Student: The target is a PAS domain-containing protein from Rhodospirillales.

Target sequence: MADFKPHGTRLLSLPLEELKSADLISALDLWRSWCGDRVAPVWADVTLSAFPSKLLPMTTVVDVIDGGKDFKYRYWGSDLSRLFKREETGLLLSEHVVNQSGHIRFSQFWEVVVQIRPLVFMTIFERVEGVMAEKVNLRLPVVDEAGAVDKIISLSIMDRIGIQDFDDLSDHWQVEIAG

Starting minibinder: MRRPQVVIEFDPDDPETAVAAEKERPLEIFREVVARNGDAATRARLEELLEAFFDYLDRYLEAAERQ

Predicted complex (target, then binder):
């Protein structure tokens, strides 16, 4: 346990046209269909169960707290709990400081709040010594009636083509790539 | 026509370098948003969000050093 220290972790921002997963593309199209005349849907128009069913166990929803100063998990997918050995429903992002940083997740949520549009991020990481993996995360704003982001839906896939079942994920990456 | 951008490359032994690099991107985003819609209310709101971002990074660095 103490001997493995992963290296080569990179965080990338991707254009939407770089999405390769049919499930993520479908989720983006559904999100667009809920926008009406707004730049993003309001929560009342969002139906999480309409997303491709394979995505929901790897999905989170956060409430935006104090206009973007913090974020609180409203929904934390069951596969995230299994794969990353963490359950964060009801927790503030600022409360996750042990061995991990919420700063990556905070910065990505922050970008969604500021830009008010779908954003795609990819983390390339060493899931076990010598074996690299990728997690793609589509983060979708949801707005209140005033047009400010008040929730963020995040849907993810652990590889580019939707294979998500890594039984050997290293404990070192439990937090930074989970949600 | 945007291309993939590396935002951060982590060294788990040097979190201070990662934090320093992470501060550059929100400043770039701030400038772009203000250039597109820079009325006073929008700018004031974005300045508050930048402060929140930097405060969060400082808390992360403090917590990482305790471990």

Tutor: All structures and binding effects here are computed, and only experiments could confirm them.

Student: What does F10D/P26A do to the binder?

Tutor: It is predicted to improve binding greatly, and becomes the incumbent. Asp10, on the binder's strand, keeps the backbone hydrogen bond to target Thr9 and adds hydrogen bonds to His103 and His172. A polar group may suit those histidines, despite the nearby negative charge of target Glu176. In the binder's first helix, Ala26 touches target Trp110 as proline did, and may favor a more regular helix. Either mutation could be responsible.

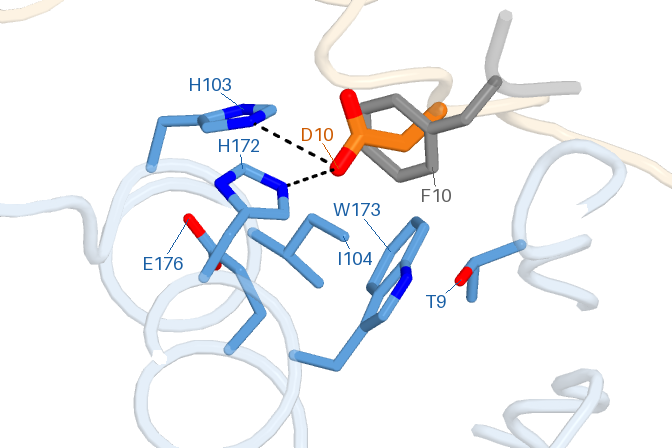
F10D is shown with target Thr9, His103, Ile104, His172, Trp173 and Glu176, the old side chain in gray, the new in orange and the target in blue. Each close-up shows one of several predicted models, with close polar atoms joined by dashes; only those that persist from model to model count as bonds in the text.

Student: How about E9I/Y60W?

Tutor: The modelled interface deteriorates. On the strand, Ile9 trades a salt bridge with target Arg10 for contact with Leu11. In the second helix, Trp60 hydrogen-bonds to the target backbone at Val97 and Asn99, but the binder shifts and its Val7 loses a backbone bond to target Leu11. The larger ring may be hard to accommodate.

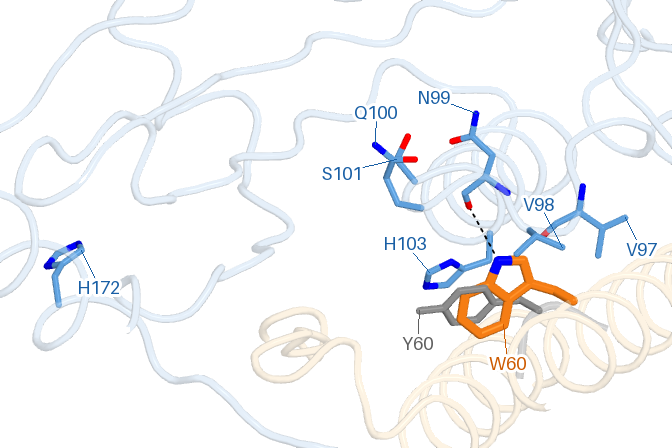
Y60W is shown near target Val97, Asn99, His103 and His172.

Student: And D55R/Y56F, in the second helix?

Tutor: That mutant is inferior by the score. Neither residue at binder position 55 makes lasting target contact. Phe56 stays against target Ser94, His103 and Phe106, but loses tyrosine's hydrogen bond to the Leu93 backbone. Binder Asp10 also loses its bond to His103. This pair alone cannot tell us which loss matters.

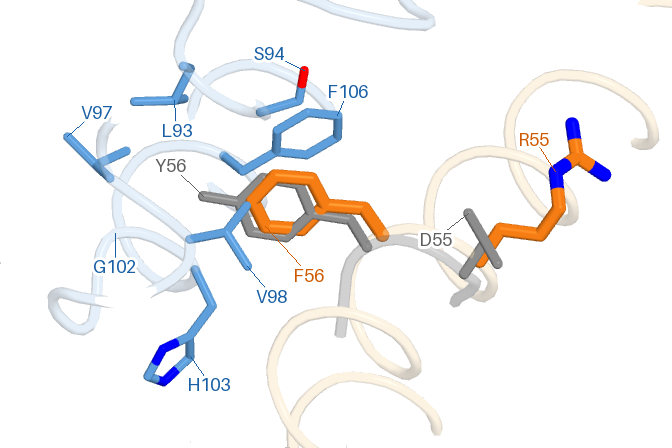
D55R/Y56F is shown with target Leu93, Ser94, His103 and Phe106.

Student: What happens with V7E/E22M?

Tutor: It is expected to be a stronger binder, and both mutations join the incumbent. Glu7 forms a salt bridge with target Arg10, although the backbone bond to Leu11 at this position goes. In the first helix, Met22 gives up glutamate's hydrogen bond to target His103 but rests against both His103 and Ile104. Charge pairing and extra nonpolar contact could each contribute.

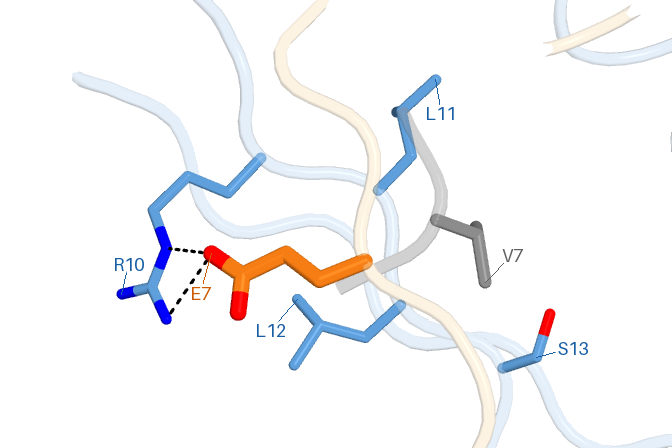
V7E is shown beside target Arg10, Leu11, Leu12 and Ser13.

Student: What about M22E/Y60W?

Tutor: This is predicted to impair binding. Glu22 regains the hydrogen bond to target His103 but loses Ile104, while Trp60 merely touches His103 as tyrosine did. The binder shifts, and its Gln5 loses a backbone bond to target Ser13. Both Trp60 mutants move and fare worse, which casts suspicion on that ring without isolating it.

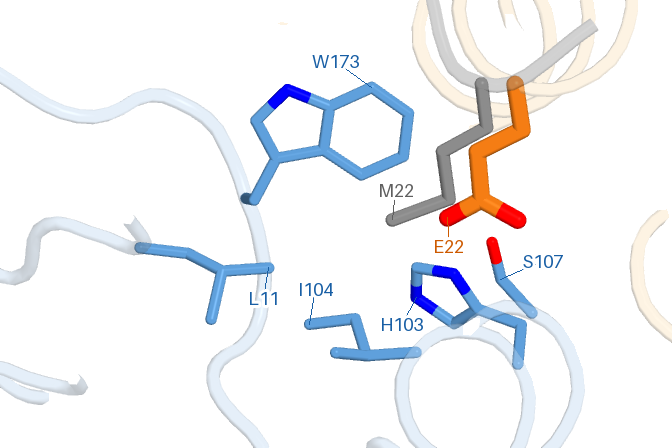
M22E is shown with target Leu11, His103, Ile104 and Ser107.

Student: How does Q5T/Y56F compare?

Tutor: It is about level with the incumbent, which stays. Thr5 only grazes target Ser13, where glutamine made a backbone bond. Phe56 loses hydrogen bonds to the target backbone at Leu93 and Gly102 but keeps the ring's packing. The hydroxyl seems dispensable in this design.

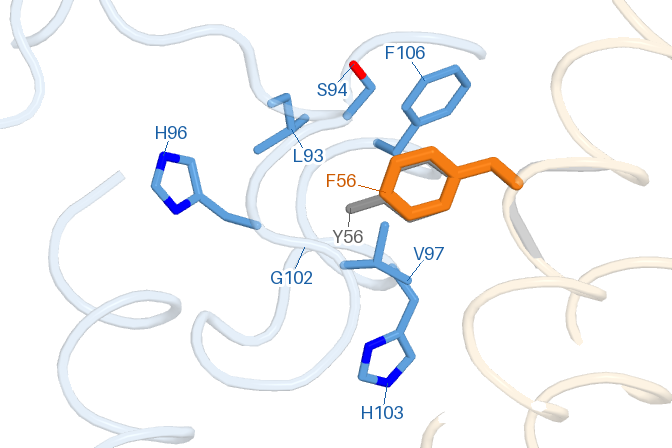
Y56F is shown among target Leu93, Ser94, Val97, Gly102, His103 and Phe106.

Student: What comes of R2Y/I29E?

Tutor: It is expected to be a much weaker binder, and no reliable bound arrangement emerges. Binder Arg2, in the opening loop, hardly reached the target, whereas Ile29 in the first helix lay against target Trp110, Glu111 and Gln115. Glutamate there would put a charge on a packing surface, beside another acid. That is the likelier cause, though it remains an inference.

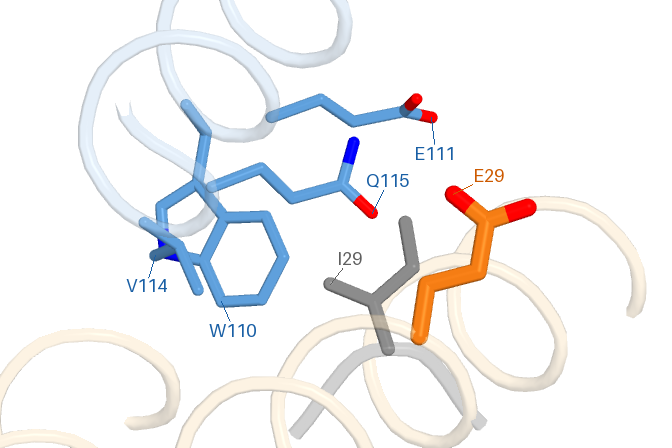
I29E is laid onto the earlier design's pose, with target Trp110, Glu111, Val114 and Gln115.

Student: And E47R/Y56F?

Tutor: Predicted binding is essentially unchanged. Binder position 47, in the second helix, has no persistent target contact with either charge. Phe56 again packs against target Ser94, His103 and Phe106 without the hydrogen bonds. So the missing hydroxyl alone is an unconvincing explanation for D55R/Y56F.

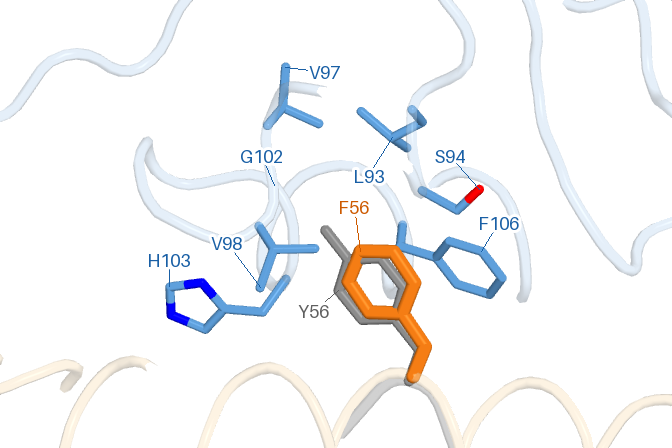
Y56F is shown with target Ser94, Val98, Gly102, His103 and Phe106.

Student: What does R3L/E9I do?

Tutor: By the score, it roughly ties. Binder loop position 3 only skims the target with either side chain. Ile9 lies against target Arg10, where the incumbent's Glu9 makes little target contact, but binder Gln5 loses its backbone bond to Ser13. The incumbent stands.

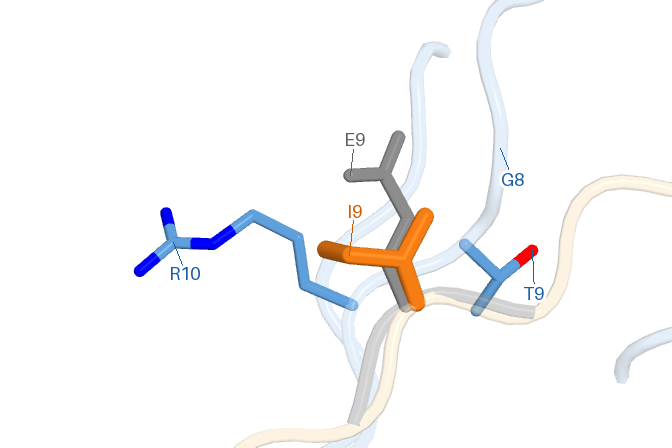
E9I is shown beside target Gly8, Thr9 and Arg10.

Student: How about P4D/E9W?

Tutor: The modelled interface is neither better nor worse overall. Trp9 spreads across target Gly8, Thr9 and Arg10, while Asp4 in the loop loses proline's contact with target Leu12. Gains and losses may cancel, or these positions may matter little.

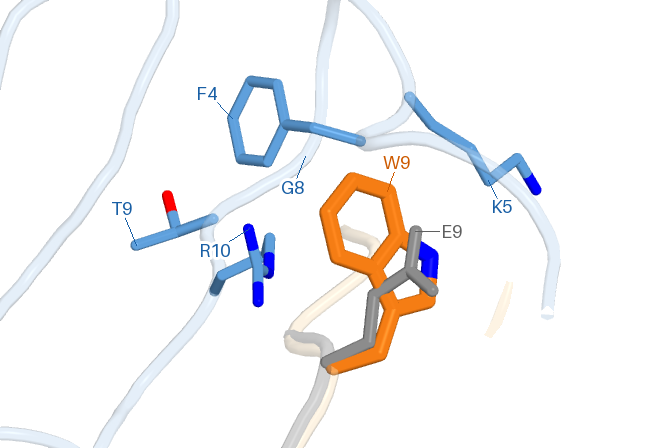
E9W is shown with target Lys5, Gly8, Thr9 and Arg10.

Student: And Q5L/Y56H?

Tutor: Binding is predicted to stay about the same. Leu5 keeps the backbone bond to target Ser13 and touches Leu14 as well as Pro15. The smaller His56 retains only target Ser94 and Phe106. Position 56 appears to tolerate different rings, although Leu5 could be compensating.

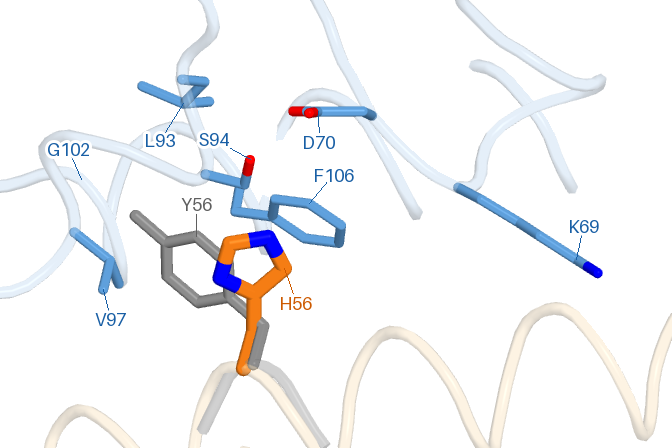
Y56H is shown near target Leu93, Ser94, Val97 and Phe106.

Student: What happens with D10Y/L50K?

Tutor: The mutant is inferior by the score. Tyr10 keeps hydrogen bonds to target Thr9 and His103 and removes the like charge near Glu176, so its contacts do not explain the decline. In the second helix, Lys50 largely loses leucine's contact with target Trp110. That loss of nonpolar packing is a plausible cause, but tyrosine's bulk might also matter.

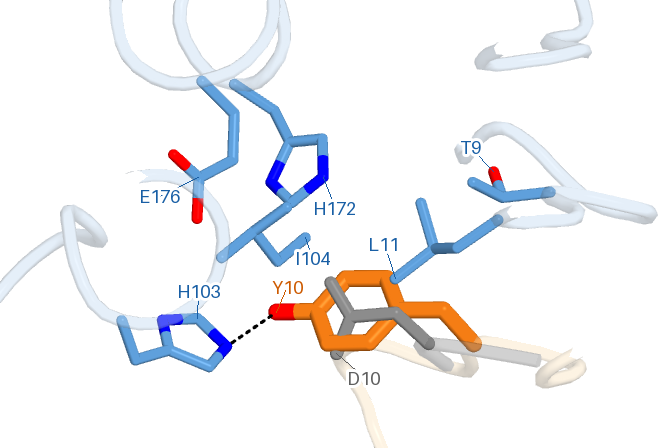
D10Y is shown with target Thr9, Leu11, His103, Ile104, His172 and Glu176.

Student: How does M22N/R59T fare?

Tutor: The modelled interface deteriorates. Short, polar Asn22 no longer reaches target His103 and Ile104, and only brushes Ser107. Thr59, in the second helix, loses arginine's contact with target Val97. Alongside the Glu22 comparisons, this suggests a longer nonpolar side chain suits position 22, though it never changes alone.

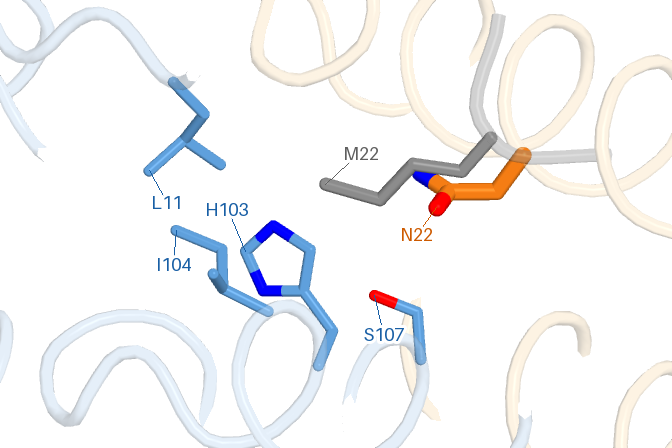
M22N is shown with target Leu11, His103, Ile104 and Ser107.

Student: What about V6Y/E7D?

Tutor: No clear change in binding is predicted. Tyr6 keeps the backbone bond to target Ser13 and adds contacts with Leu11 and Phe121, without evident benefit. Asp7 preserves the salt bridge to target Arg10, so either acid seems to serve.

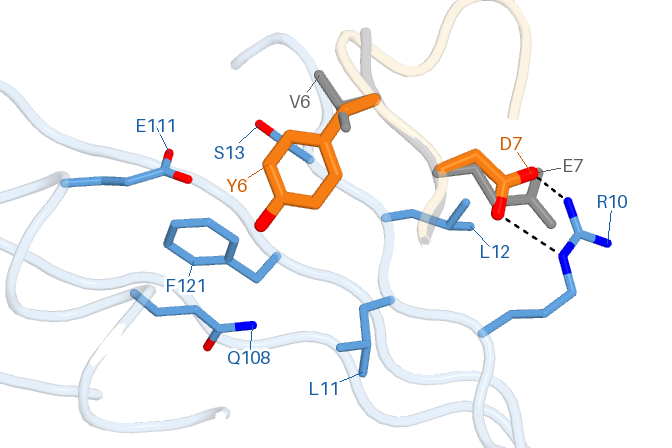
V6Y/E7D is shown with target Arg10, Leu11, Leu12, Ser13 and Phe121.

Student: And A52S/F53Y?

Tutor: It is comparable to the incumbent by the score. Both mutations add a hydroxyl in the second helix. Ser52 still touches target Lys69, and Tyr53 still rests on Phe106, Ser107 and Trp110. Neither gains a hydrogen bond to the target, which may explain the tie.

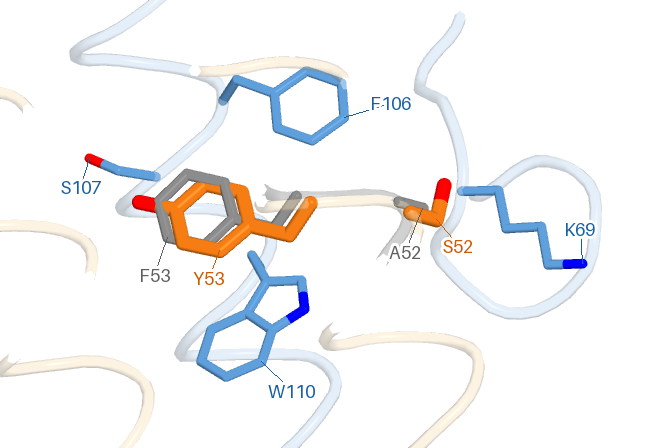
A52S/F53Y is shown with target Lys69, Phe106, Ser107 and Trp110.

Student: Which design is best overall?

Tutor: The one carrying V7E/F10D/E22M/P26A. It has a confidently modelled interface and is predicted to bind far better than the starting design.

Its sequence is: MRRPQVEIEDDPDDPETAVAAMKERALEIFREVVARNGDAATRARLEELLEAFFDYLDRYLEAAERQ

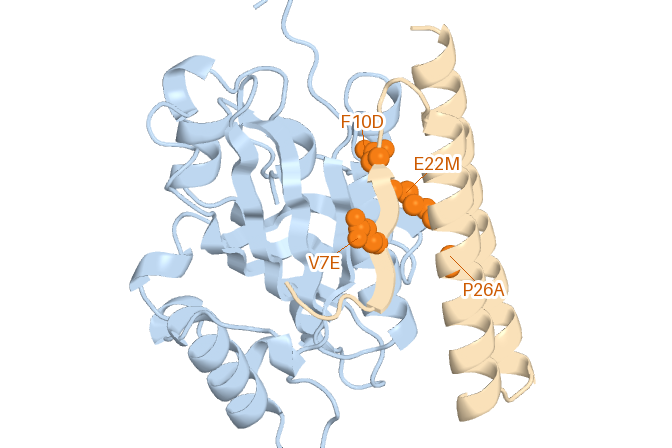
The final complex shows the target in pale blue and the binder in pale orange, with side chains that differ from the start as orange spheres.

Student: What does this target want from a binder?

Tutor: The predictions favor a strand paired with target Thr9, Leu11 and Ser13, plus two helices covering the surface from His103 to Gln115. On the binder's strand, they favor an acid at position 7 facing target Arg10, and aspartate at 10 beside His103. In the helices, they favor methionine at 22 against target His103 and Ile104, with Ala26, Ile29, Leu50 and an aromatic ring at 53 around Trp110. Binder position 56 accepts several rings near target Phe106, and extra contacts at 6 or 9 bring no evident gain.

The predictions argue against glutamate at binder position 29 above all, and also against lysine at 50, polar replacements for Met22 and tryptophan at 60. Since every mutation comes paired with another, each of these preferences is an inference.